# Nanobody mutations against an Exiguobacterium glutaredoxin family protein

The target is a glutaredoxin family protein from Exiguobacterium, or possibly one domain of it. The site considered here comprises two helical stretches, a loop and the C-terminal tail, and mixes hydrophobic and charged side chains.

Target sequence: MKITVYTSENCTFCKLQKEFMLEKGLNYTNVNIYESKEKFDAFKSEDGIGTPLTIVEKDNGEKVKIHGFNLLEIEKQLQLSDNN

Starting nanobody (VHH): QVQLQESGGGLVQAGGSLRLSCAVSGITVSKYSMYWYRQAPGKQRELVAIIFRTGLTGYADSAKGRFTISRDNTKNTVYLQMDNLKPEDTAVYYCNASAGRTSYWGQGTQVTVSS

Computed backbone of the complex, before any changes:
């Protein structure tokens, strides 16, 4: 399973998502979309509109795109929560 | 037995304020990241505010500048102060405690903001 998070500078939700990923012990690749043309083009190729954008590539080849700061959807897609 | 009990909801006029409480038993709130979510009829549940175990806080754009999350470890309680309320803030508000793969939810408290 591979997780990529597209981020930008001065993005408050990106900072919160990074803290959430750390808290959950999730390994991910951070791609700052303004570091290079290559990184920005990669973001747009994933249909990026804004940051954060989270891409989950599962071992079975399934690919999930999560637009925006949506921690509940991340938990659902990664099965990180057991309900009480 | 872990229990999260929200309270403080109700009917309020636009521009008004409410303070929600989430009283927690069975776990220590300082060992969890604490969240407020809300869900309006026909919409997906959305994040409103978070306070991480580290004390960092965050807010959805719709709440920023109007809502404040806080934690009182001596009362094992989390609060959401909601100021300058708008009709679009009308929803059921849920408290959530999360650590690793463990997540606990309250049953929710209704907030209704009239114009």
């Amino acid at each position: 399973m591979k997780i990529t998070v597209y981020t930008s500078e001065n993005c408050t939700f990106c900072k919160l998502q990074k803290e959430f990923m750390l808290e959950k012990g999730l390994n991910y690749t951070n791609v700052n979309i303004y570091e290079s043309k290559e990184k920005f083009d990669a973001f747009k190729s994933e249909d990026g509109i804004g940051t954060p954008l989270t891409i989950v590539e599962k071992d079975n080849g399934e690919k999930v795109k999560i637009h925006g700061f949506n921690l509940l959807e991340i938990e659902k897609q990664l099965q990180l929560s057991d309900n009480n | 037995q872990v229990q999260l009990q929200e309270s403080g909801g109700g009917l309020v006029q636009a521009g008004g304020s409410l303070r929600l409480s989430c009283a927690v038993s069975g776990i220590t709130v300082s060992k969890y990241s604490m969240y407020w979510y809300r869900q309006a009829p026909g919409k997906q549940r959305e994040l409103v505010a978070i306070i991480f175990r580290t004390g960092l806080t965050g807010y959805a754009d719709s709440a920023k500048g109007r809502f404040t999350i806080s934690r009182d470890n001596t009362k094992n309680t989390v609060y959401l102060q909601m100021d300058n309320l708008k009709p679009e803030d009308t929803a059921v508000y849920y408290c959530n405690a999360s650590a690793g793969r463990t997540s606990y939810w309250g049953q929710g408290t209704q907030v209704t903001v009239s114009s």

Residues are numbered sequentially along each chain, not by an antibody scheme. All structures and effects on binding are computational predictions, and none has been measured. Each round mutates the nanobody and compares the variant with the incumbent, the best design so far. The first incumbent is the starting design, which has no reliable bound pose and hence no assignable contacts.

## Round 1: Thr28 and Phe52

The first variant has leucine in place of Thr28 in CDR1 and arginine in place of Phe52 in CDR2. It ranks lower than the starting design. Its pose is also uncertain, so no contact explains the decline.

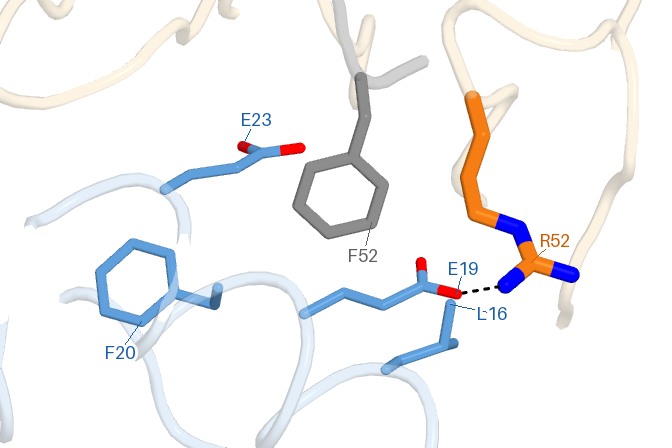
Arginine (orange) in place of Phe52 (gray), with target Leu16, Glu19, Phe20 and Glu23 (blue). The close-ups each come from a single predicted structure, whose polar contacts are dashed; the text goes by what most predictions agree on, which may be fewer bonds.

## Round 2: Phe52

Valine in place of Phe52 is tested alone, exchanging an aromatic ring for a small branched side chain. The variant is expected to be a weaker binder. Lost packing surface is a possible cause, but no dependable pose supports it.

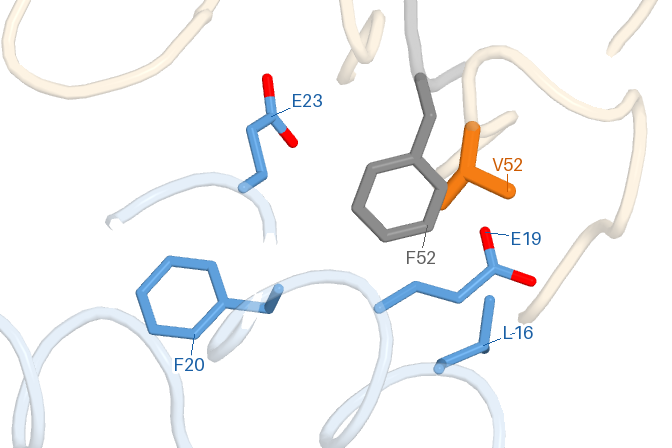
Valine in place of Phe52, with target Leu16, Glu19, Phe20 and Glu23.

## Round 3: Thr54 and Ser103

Tyrosine in place of Thr54 in CDR2 accompanies glutamate in place of Ser103 in CDR3. The pair ranks lower. The binding mode stays unresolved, and the effects of added bulk and negative charge cannot be separated.

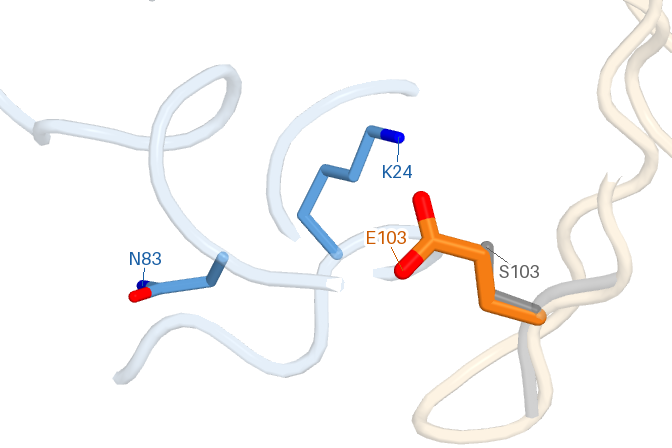
Glutamate in place of Ser103, with target Lys24 and Asn83 and the old binder overlaid on the new pose.

## Round 4: Arg101

Leucine in place of Arg101 removes a positive charge from CDR3. The variant ranks about level with the incumbent and is not kept. Leu101 rests against target Leu80, a hydrophobic pairing that brings no evident net gain.

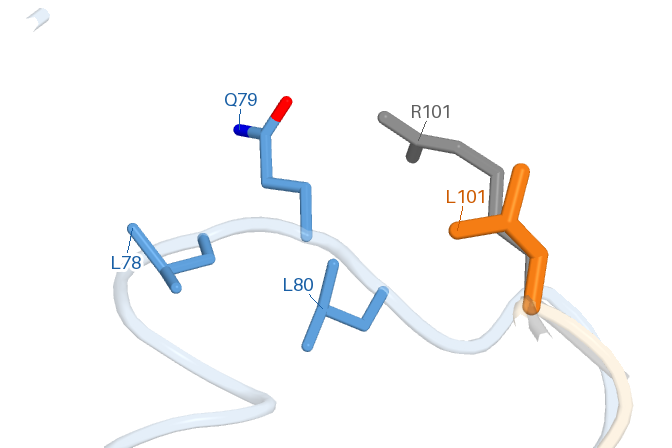
Leucine in place of Arg101, with target Leu78, Gln79 and Leu80.

## Round 5: Phe52 and Thr57

Both mutations lie in CDR2: leucine in place of Phe52 and serine in place of Thr57. A weaker binder is expected. Again, there is no trustworthy pose from which to infer why.

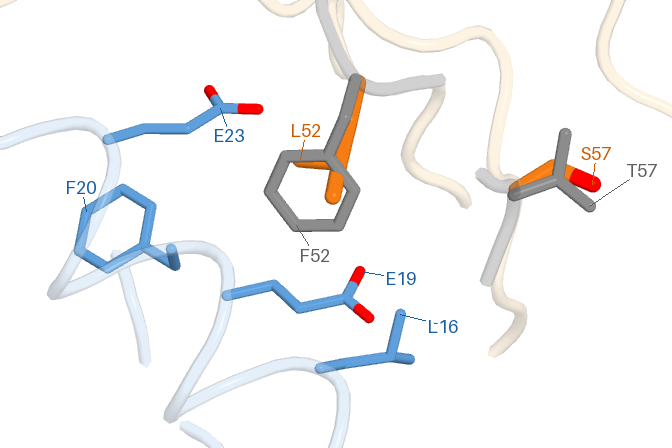
Leucine in place of Phe52 and serine in place of Thr57, with target Leu16, Glu19, Phe20 and Glu23.

## Round 6: Ser103

Arginine in place of Ser103 puts a long, positively charged side chain in CDR3. The variant ranks higher and becomes the incumbent. A defined pose emerges, with Arg103 forming a salt bridge to target Glu75. This pairing probably outweighs repulsion from the nearby target Lys24.

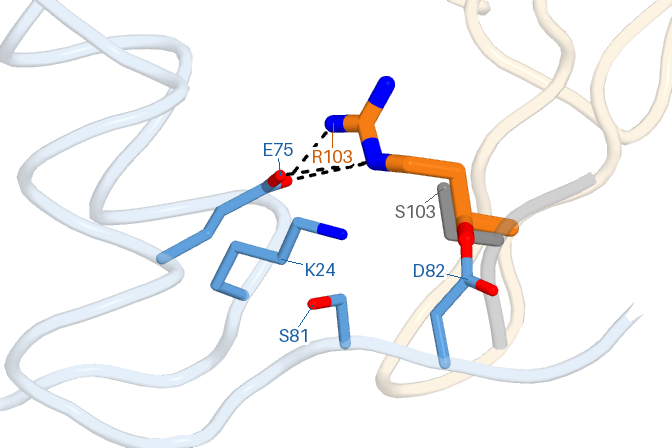
Arginine in place of Ser103, with target Lys24, Glu75, Ser81 and Asp82.

## Round 7: Leu56 and Ser98

This round tests glutamate in place of Leu56 and tyrosine in place of Ser98. In CDR2, Leu56 lies against target Leu16 and Glu19; in CDR3, Ser98 hydrogen-bonds to target Lys24. The variant is expected to be a much weaker binder. Its pose becomes uncertain, perhaps because Glu56 repels target Glu19 or because the tyrosine is too large to reproduce the serine's bond.

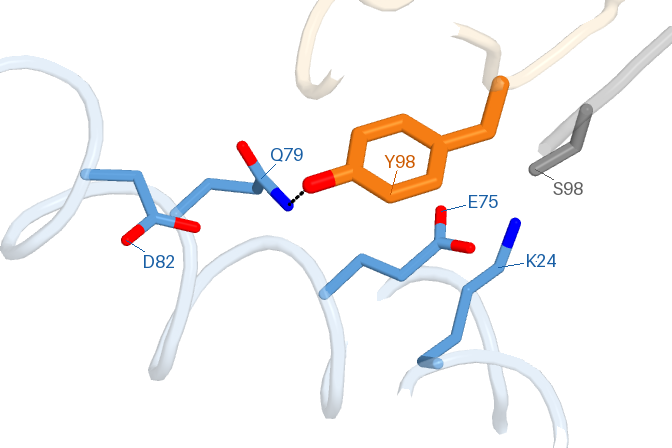
Tyrosine in place of Ser98, with target Lys24, Glu75, Gln79 and Asp82.

## Round 8: Leu56 and Arg103

Serine in place of Leu56 is paired with glutamine in place of Arg103. The original residues supply packing against target Leu16 and Glu19 and the salt bridge to target Glu75, respectively. The result ranks lower. No reliable pose remains, and losing either hydrophobic surface or charge could be responsible.

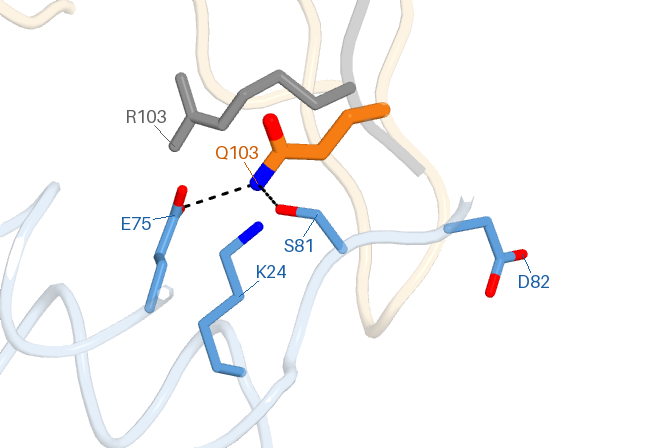
Glutamine in place of Arg103, with target Lys24, Glu75, Ser81 and Asp82.

## Round 9: Thr54 and Arg103

The variant carries serine in place of Thr54, which hydrogen-bonds to target Glu19, and tyrosine in place of Arg103, the partner of target Glu75. It is expected to be a weaker binder, and its pose is unresolved. Serine preserves a hydroxyl whereas tyrosine cannot form a salt bridge, making position 103 the likelier cause.

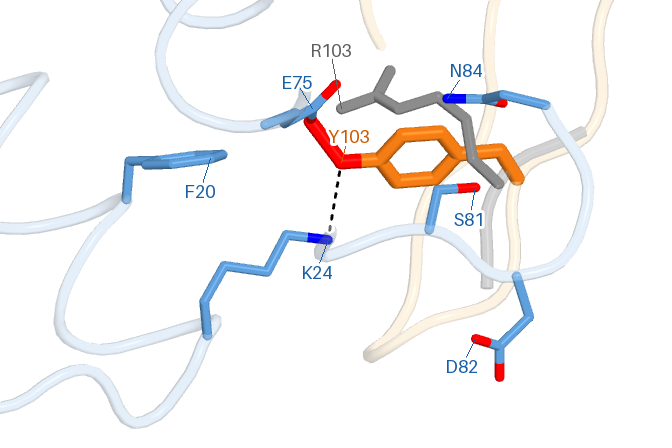
Tyrosine in place of Arg103, with target Phe20, Lys24, Glu75, Ser81, Asp82 and Asn84.

## Round 10: Thr54 and Thr57

Serine in place of Thr54 now comes with isoleucine in place of Thr57. Thr54 bonds to target Glu19, while Thr57 only grazes target Leu16. The pair ranks higher, and both mutations are carried forward. Ser54 keeps the hydrogen bond and Ile57 remains peripheral, so the contacts do not explain the gain.

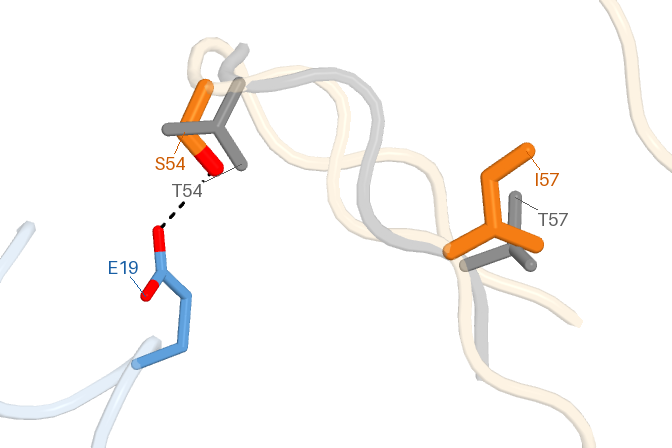
Serine in place of Thr54 and isoleucine in place of Thr57, with target Glu19.

## Round 11: Ala99 and Thr102

CDR3 receives valine in place of Ala99, which has no persistent target contact, and arginine in place of Thr102, which brushes target Asn84. The variant is expected to be a stronger binder and becomes the incumbent.

Val99 still makes no lasting contact, but Arg102 packs against target Asn83. The backbones of Arg101 and Arg103 gain hydrogen bonds to target Ser81 and Asn83, respectively, and Arg103 meets target Leu72. The nanobody gives up contacts from Arg45 to target Leu72, Arg53 to target Glu23 and Gly100 to target Lys24. Closer engagement of the tail may outweigh these losses, though neither mutation is tested alone.

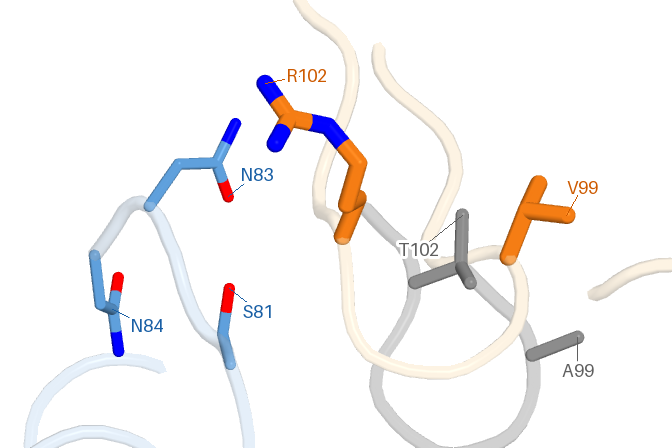
Arginine in place of Thr102 and valine in place of Ala99, with target Ser81, Asn83 and Asn84.

## Round 12: Gly58 and Arg102

Tryptophan in place of Gly58 in CDR2 is combined with serine in place of Arg102. The glycine lightly contacts target Leu16, and the arginine lies against target Asn83. This variant ranks far lower.

Trp58 reaches target Phe13 and Leu16, while Ser102 hydrogen-bonds to target Asn83 and, through its backbone, target Lys24. However, the nanobody's Leu47 leaves target Phe69, and its Leu56 leaves target Lys15 and Glu19. The large ring may displace its neighbours, although the serine could also contribute.

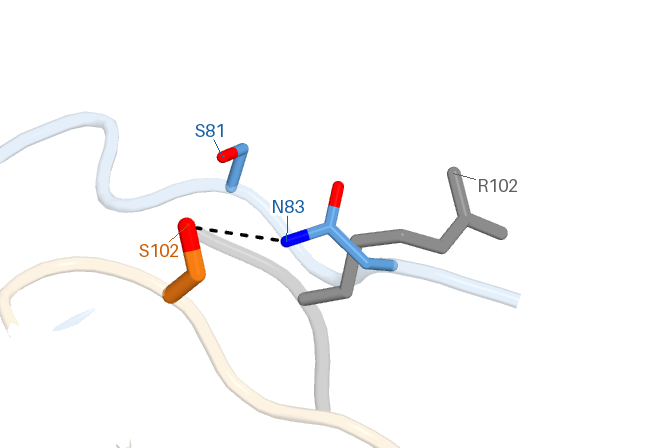
Serine in place of Arg102, with target Ser81 and Asn83.

## Round 13: Phe52

The single mutation is histidine in place of Phe52, whose ring sits against target Leu16, Glu19 and Phe20. A stronger binder is expected, and the variant takes over as incumbent.

His52 keeps the packing with target Leu16 and Glu19 and adds a hydrogen bond to target Glu23. Nanobody Leu47 gains target Phe13, and Ile50 gains target Leu16 and Phe69. Meanwhile, Ser33 loses its bond to target Glu23, and Ser54 and Leu56 lose contact with target Glu19. A ring that can donate a hydrogen bond plausibly suits this partly hydrophobic, partly acidic helix face.

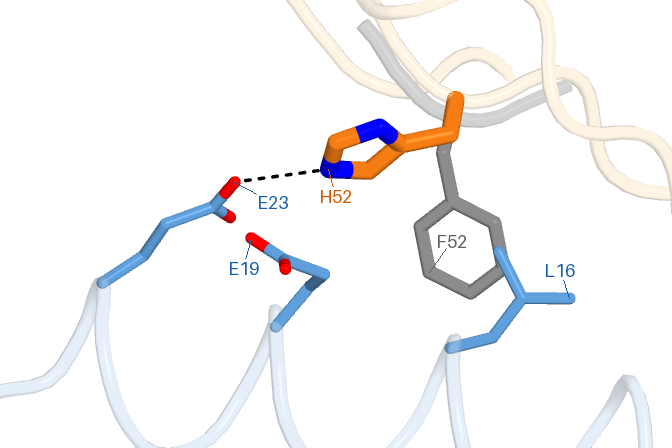
Histidine in place of Phe52, with target Leu16, Glu19 and Glu23 and the old binder overlaid on the new pose.

## Round 14: Arg103

Valine in place of Arg103 alters a residue that packs against target Leu72, pairs with target Glu75 and bonds through its backbone to target Asn83. The variant ranks far lower. Val103 makes only glancing contacts, and neighbouring Arg101 loses hydrogen bonds to target Gln79 and Asp82. Arginine's reach and charge thus appear to steady the surrounding loop.

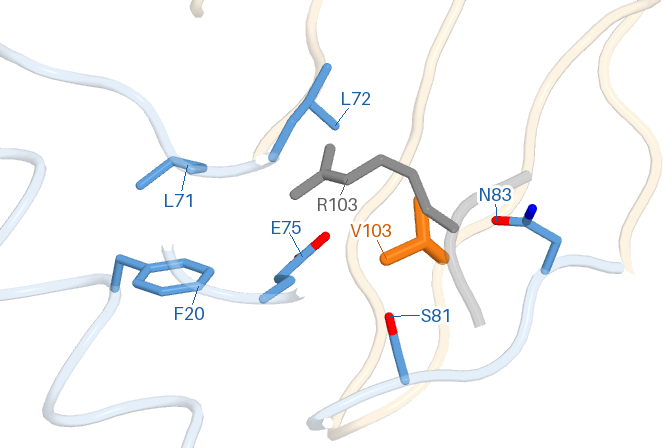
Valine in place of Arg103, with target Phe20, Leu71, Leu72, Glu75, Ser81 and Asn83.

## Round 15: Gly58 and Arg101

This round brings isoleucine in place of Gly58 and histidine in place of Arg101. Gly58 skims target Thr12, Phe13 and Leu16; Arg101 engages target Gln79, Leu80 and Asp82, the last through a salt bridge. The variant is expected to be a much weaker binder. It has no dependable pose, which could reflect crowding at 58, histidine's shorter reach and largely neutral state at 101, or both.

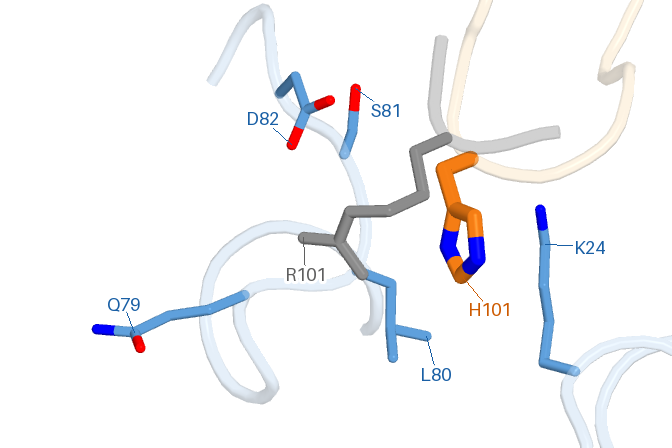
Histidine in place of Arg101, with target Lys24, Gln79, Leu80, Ser81 and Asp82 and the variant overlaid on the earlier design's pose.

## Round 16: His52

Valine in place of His52 changes the residue that contacts target Leu16 and Glu19 and bonds to target Glu23. The variant ranks lower. Val52 retains the packing but cannot make that hydrogen bond, and nanobody Arg53 loses its salt bridge to target Glu23, regained since round 11. Restored hydrogen bonds from nanobody Ser33 and Ser54 apparently do not compensate.

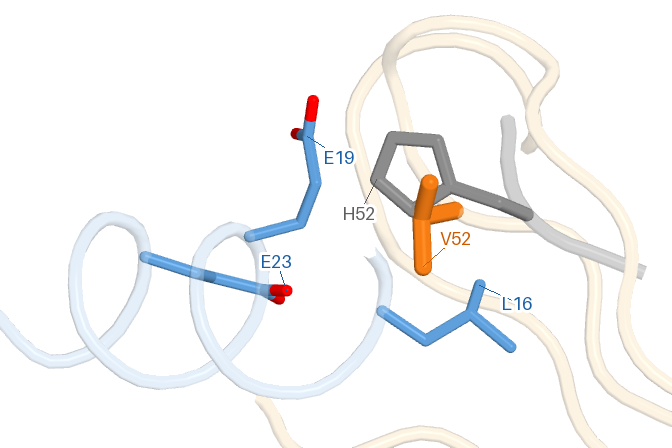
Valine in place of His52, with target Leu16, Glu19 and Glu23.

## Round 17: Gly58

Tyrosine in place of Gly58 is tested alone, at the position skimming target Thr12, Phe13 and Leu16. A much weaker binder is expected, and the pose becomes uncertain. Together with the tryptophan and isoleucine variants, this suggests little room for bulk, or a backbone shape that needs glycine.

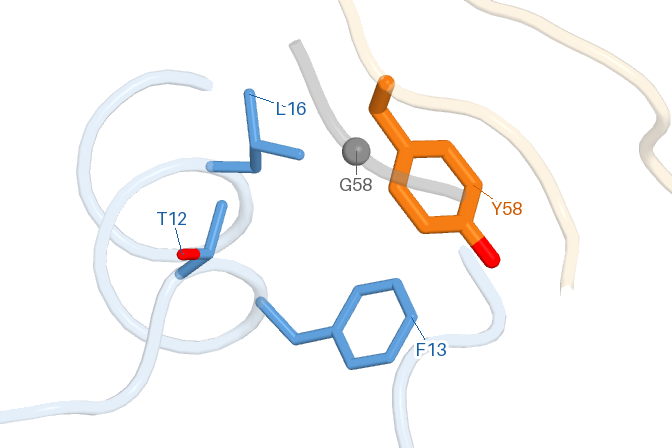
Tyrosine in place of Gly58, with target Thr12, Phe13 and Leu16.

## Round 18: Tyr35 and Ile50

The mutations are arginine in place of Tyr35 in CDR1 and lysine in place of Ile50 in CDR2. Tyr35 rests on target Leu71, and Ile50 on target Leu16 and Phe69. The pair ranks far lower and yields no reliable pose. Burying charge against these hydrophobic residues is probably costly, though each mutation's share is unknown.

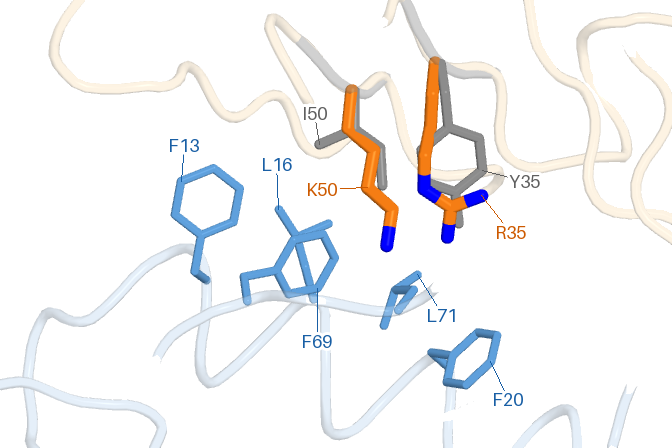
Lysine in place of Ile50 and arginine in place of Tyr35, with target Phe13, Leu16, Phe20, Phe69 and Leu71 and the variant overlaid on the earlier design's pose.

## Round 19: Arg53 and Arg102

Lysine in place of Arg53 in CDR2 accompanies asparagine in place of Arg102. Arg53 forms a salt bridge with target Glu23, and Arg102 lies against target Asn83. The variant is expected to be a much weaker binder. Lys53 keeps the bridge, and Asn102 both packs against and hydrogen-bonds to target Asn83, so the contacts leave the drop unexplained.

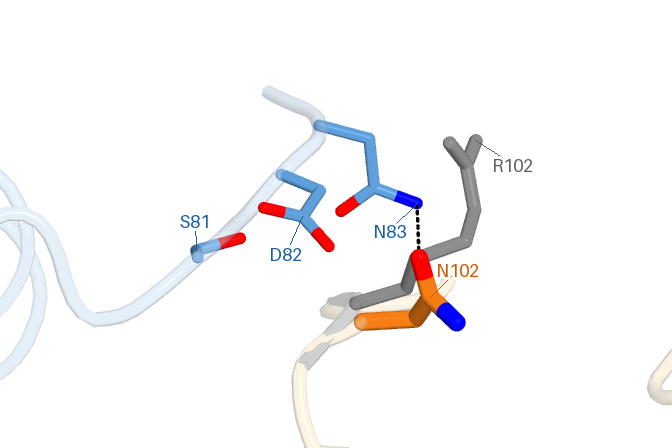
Asparagine in place of Arg102, with target Ser81, Asp82 and Asn83.

## The final design

The best design is the round 13 variant, carrying His52, Ser54, Ile57, Val99, Arg102 and Arg103. It ranks far higher than the start, and its interface is predicted with confidence.

Final sequence: QVQLQESGGGLVQAGGSLRLSCAVSGITVSKYSMYWYRQAPGKQRELVAIIHRSGLIGYADSAKGRFTISRDNTKNTVYLQMDNLKPEDTAVYYCNASVGRRRYWGQGTQVTVSS

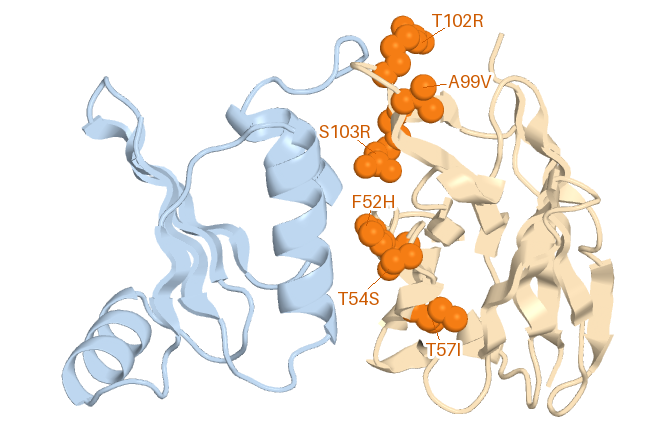
The final complex, with the target pale blue, the nanobody pale orange and side chains that differ from the start as orange spheres.

## What the predictions favor

The predictions favor hydrophobic packing bordered by polar and positively charged residues. Nanobody Tyr35, Ile50, Leu56 and the framework residues Tyr37, Leu47 and Trp105 together cover target Phe13, Leu16, Phe69, Leu71 and Leu72. In CDR2, the polar ring of His52 and the charge of Arg53 complement target Glu23.

In CDR3, Arg103 pairs with target Glu75, Arg101 with target Asp82, and Arg102 lies against target Asn83. Nanobody Ser98 and the Gly100 backbone hydrogen-bond to target Lys24 in the final pose. Single mutations give the clearest support for arginine at 103 and histidine at 52.

The predictions disfavor bulk at nanobody position 58, valine at 52 and removal of arginine from 103. On the less certain evidence of paired mutations, it also seems best to avoid charged or small polar residues in the hydrophobic patch, and replacements for Arg53, Arg101 or Arg102 once this interface has formed.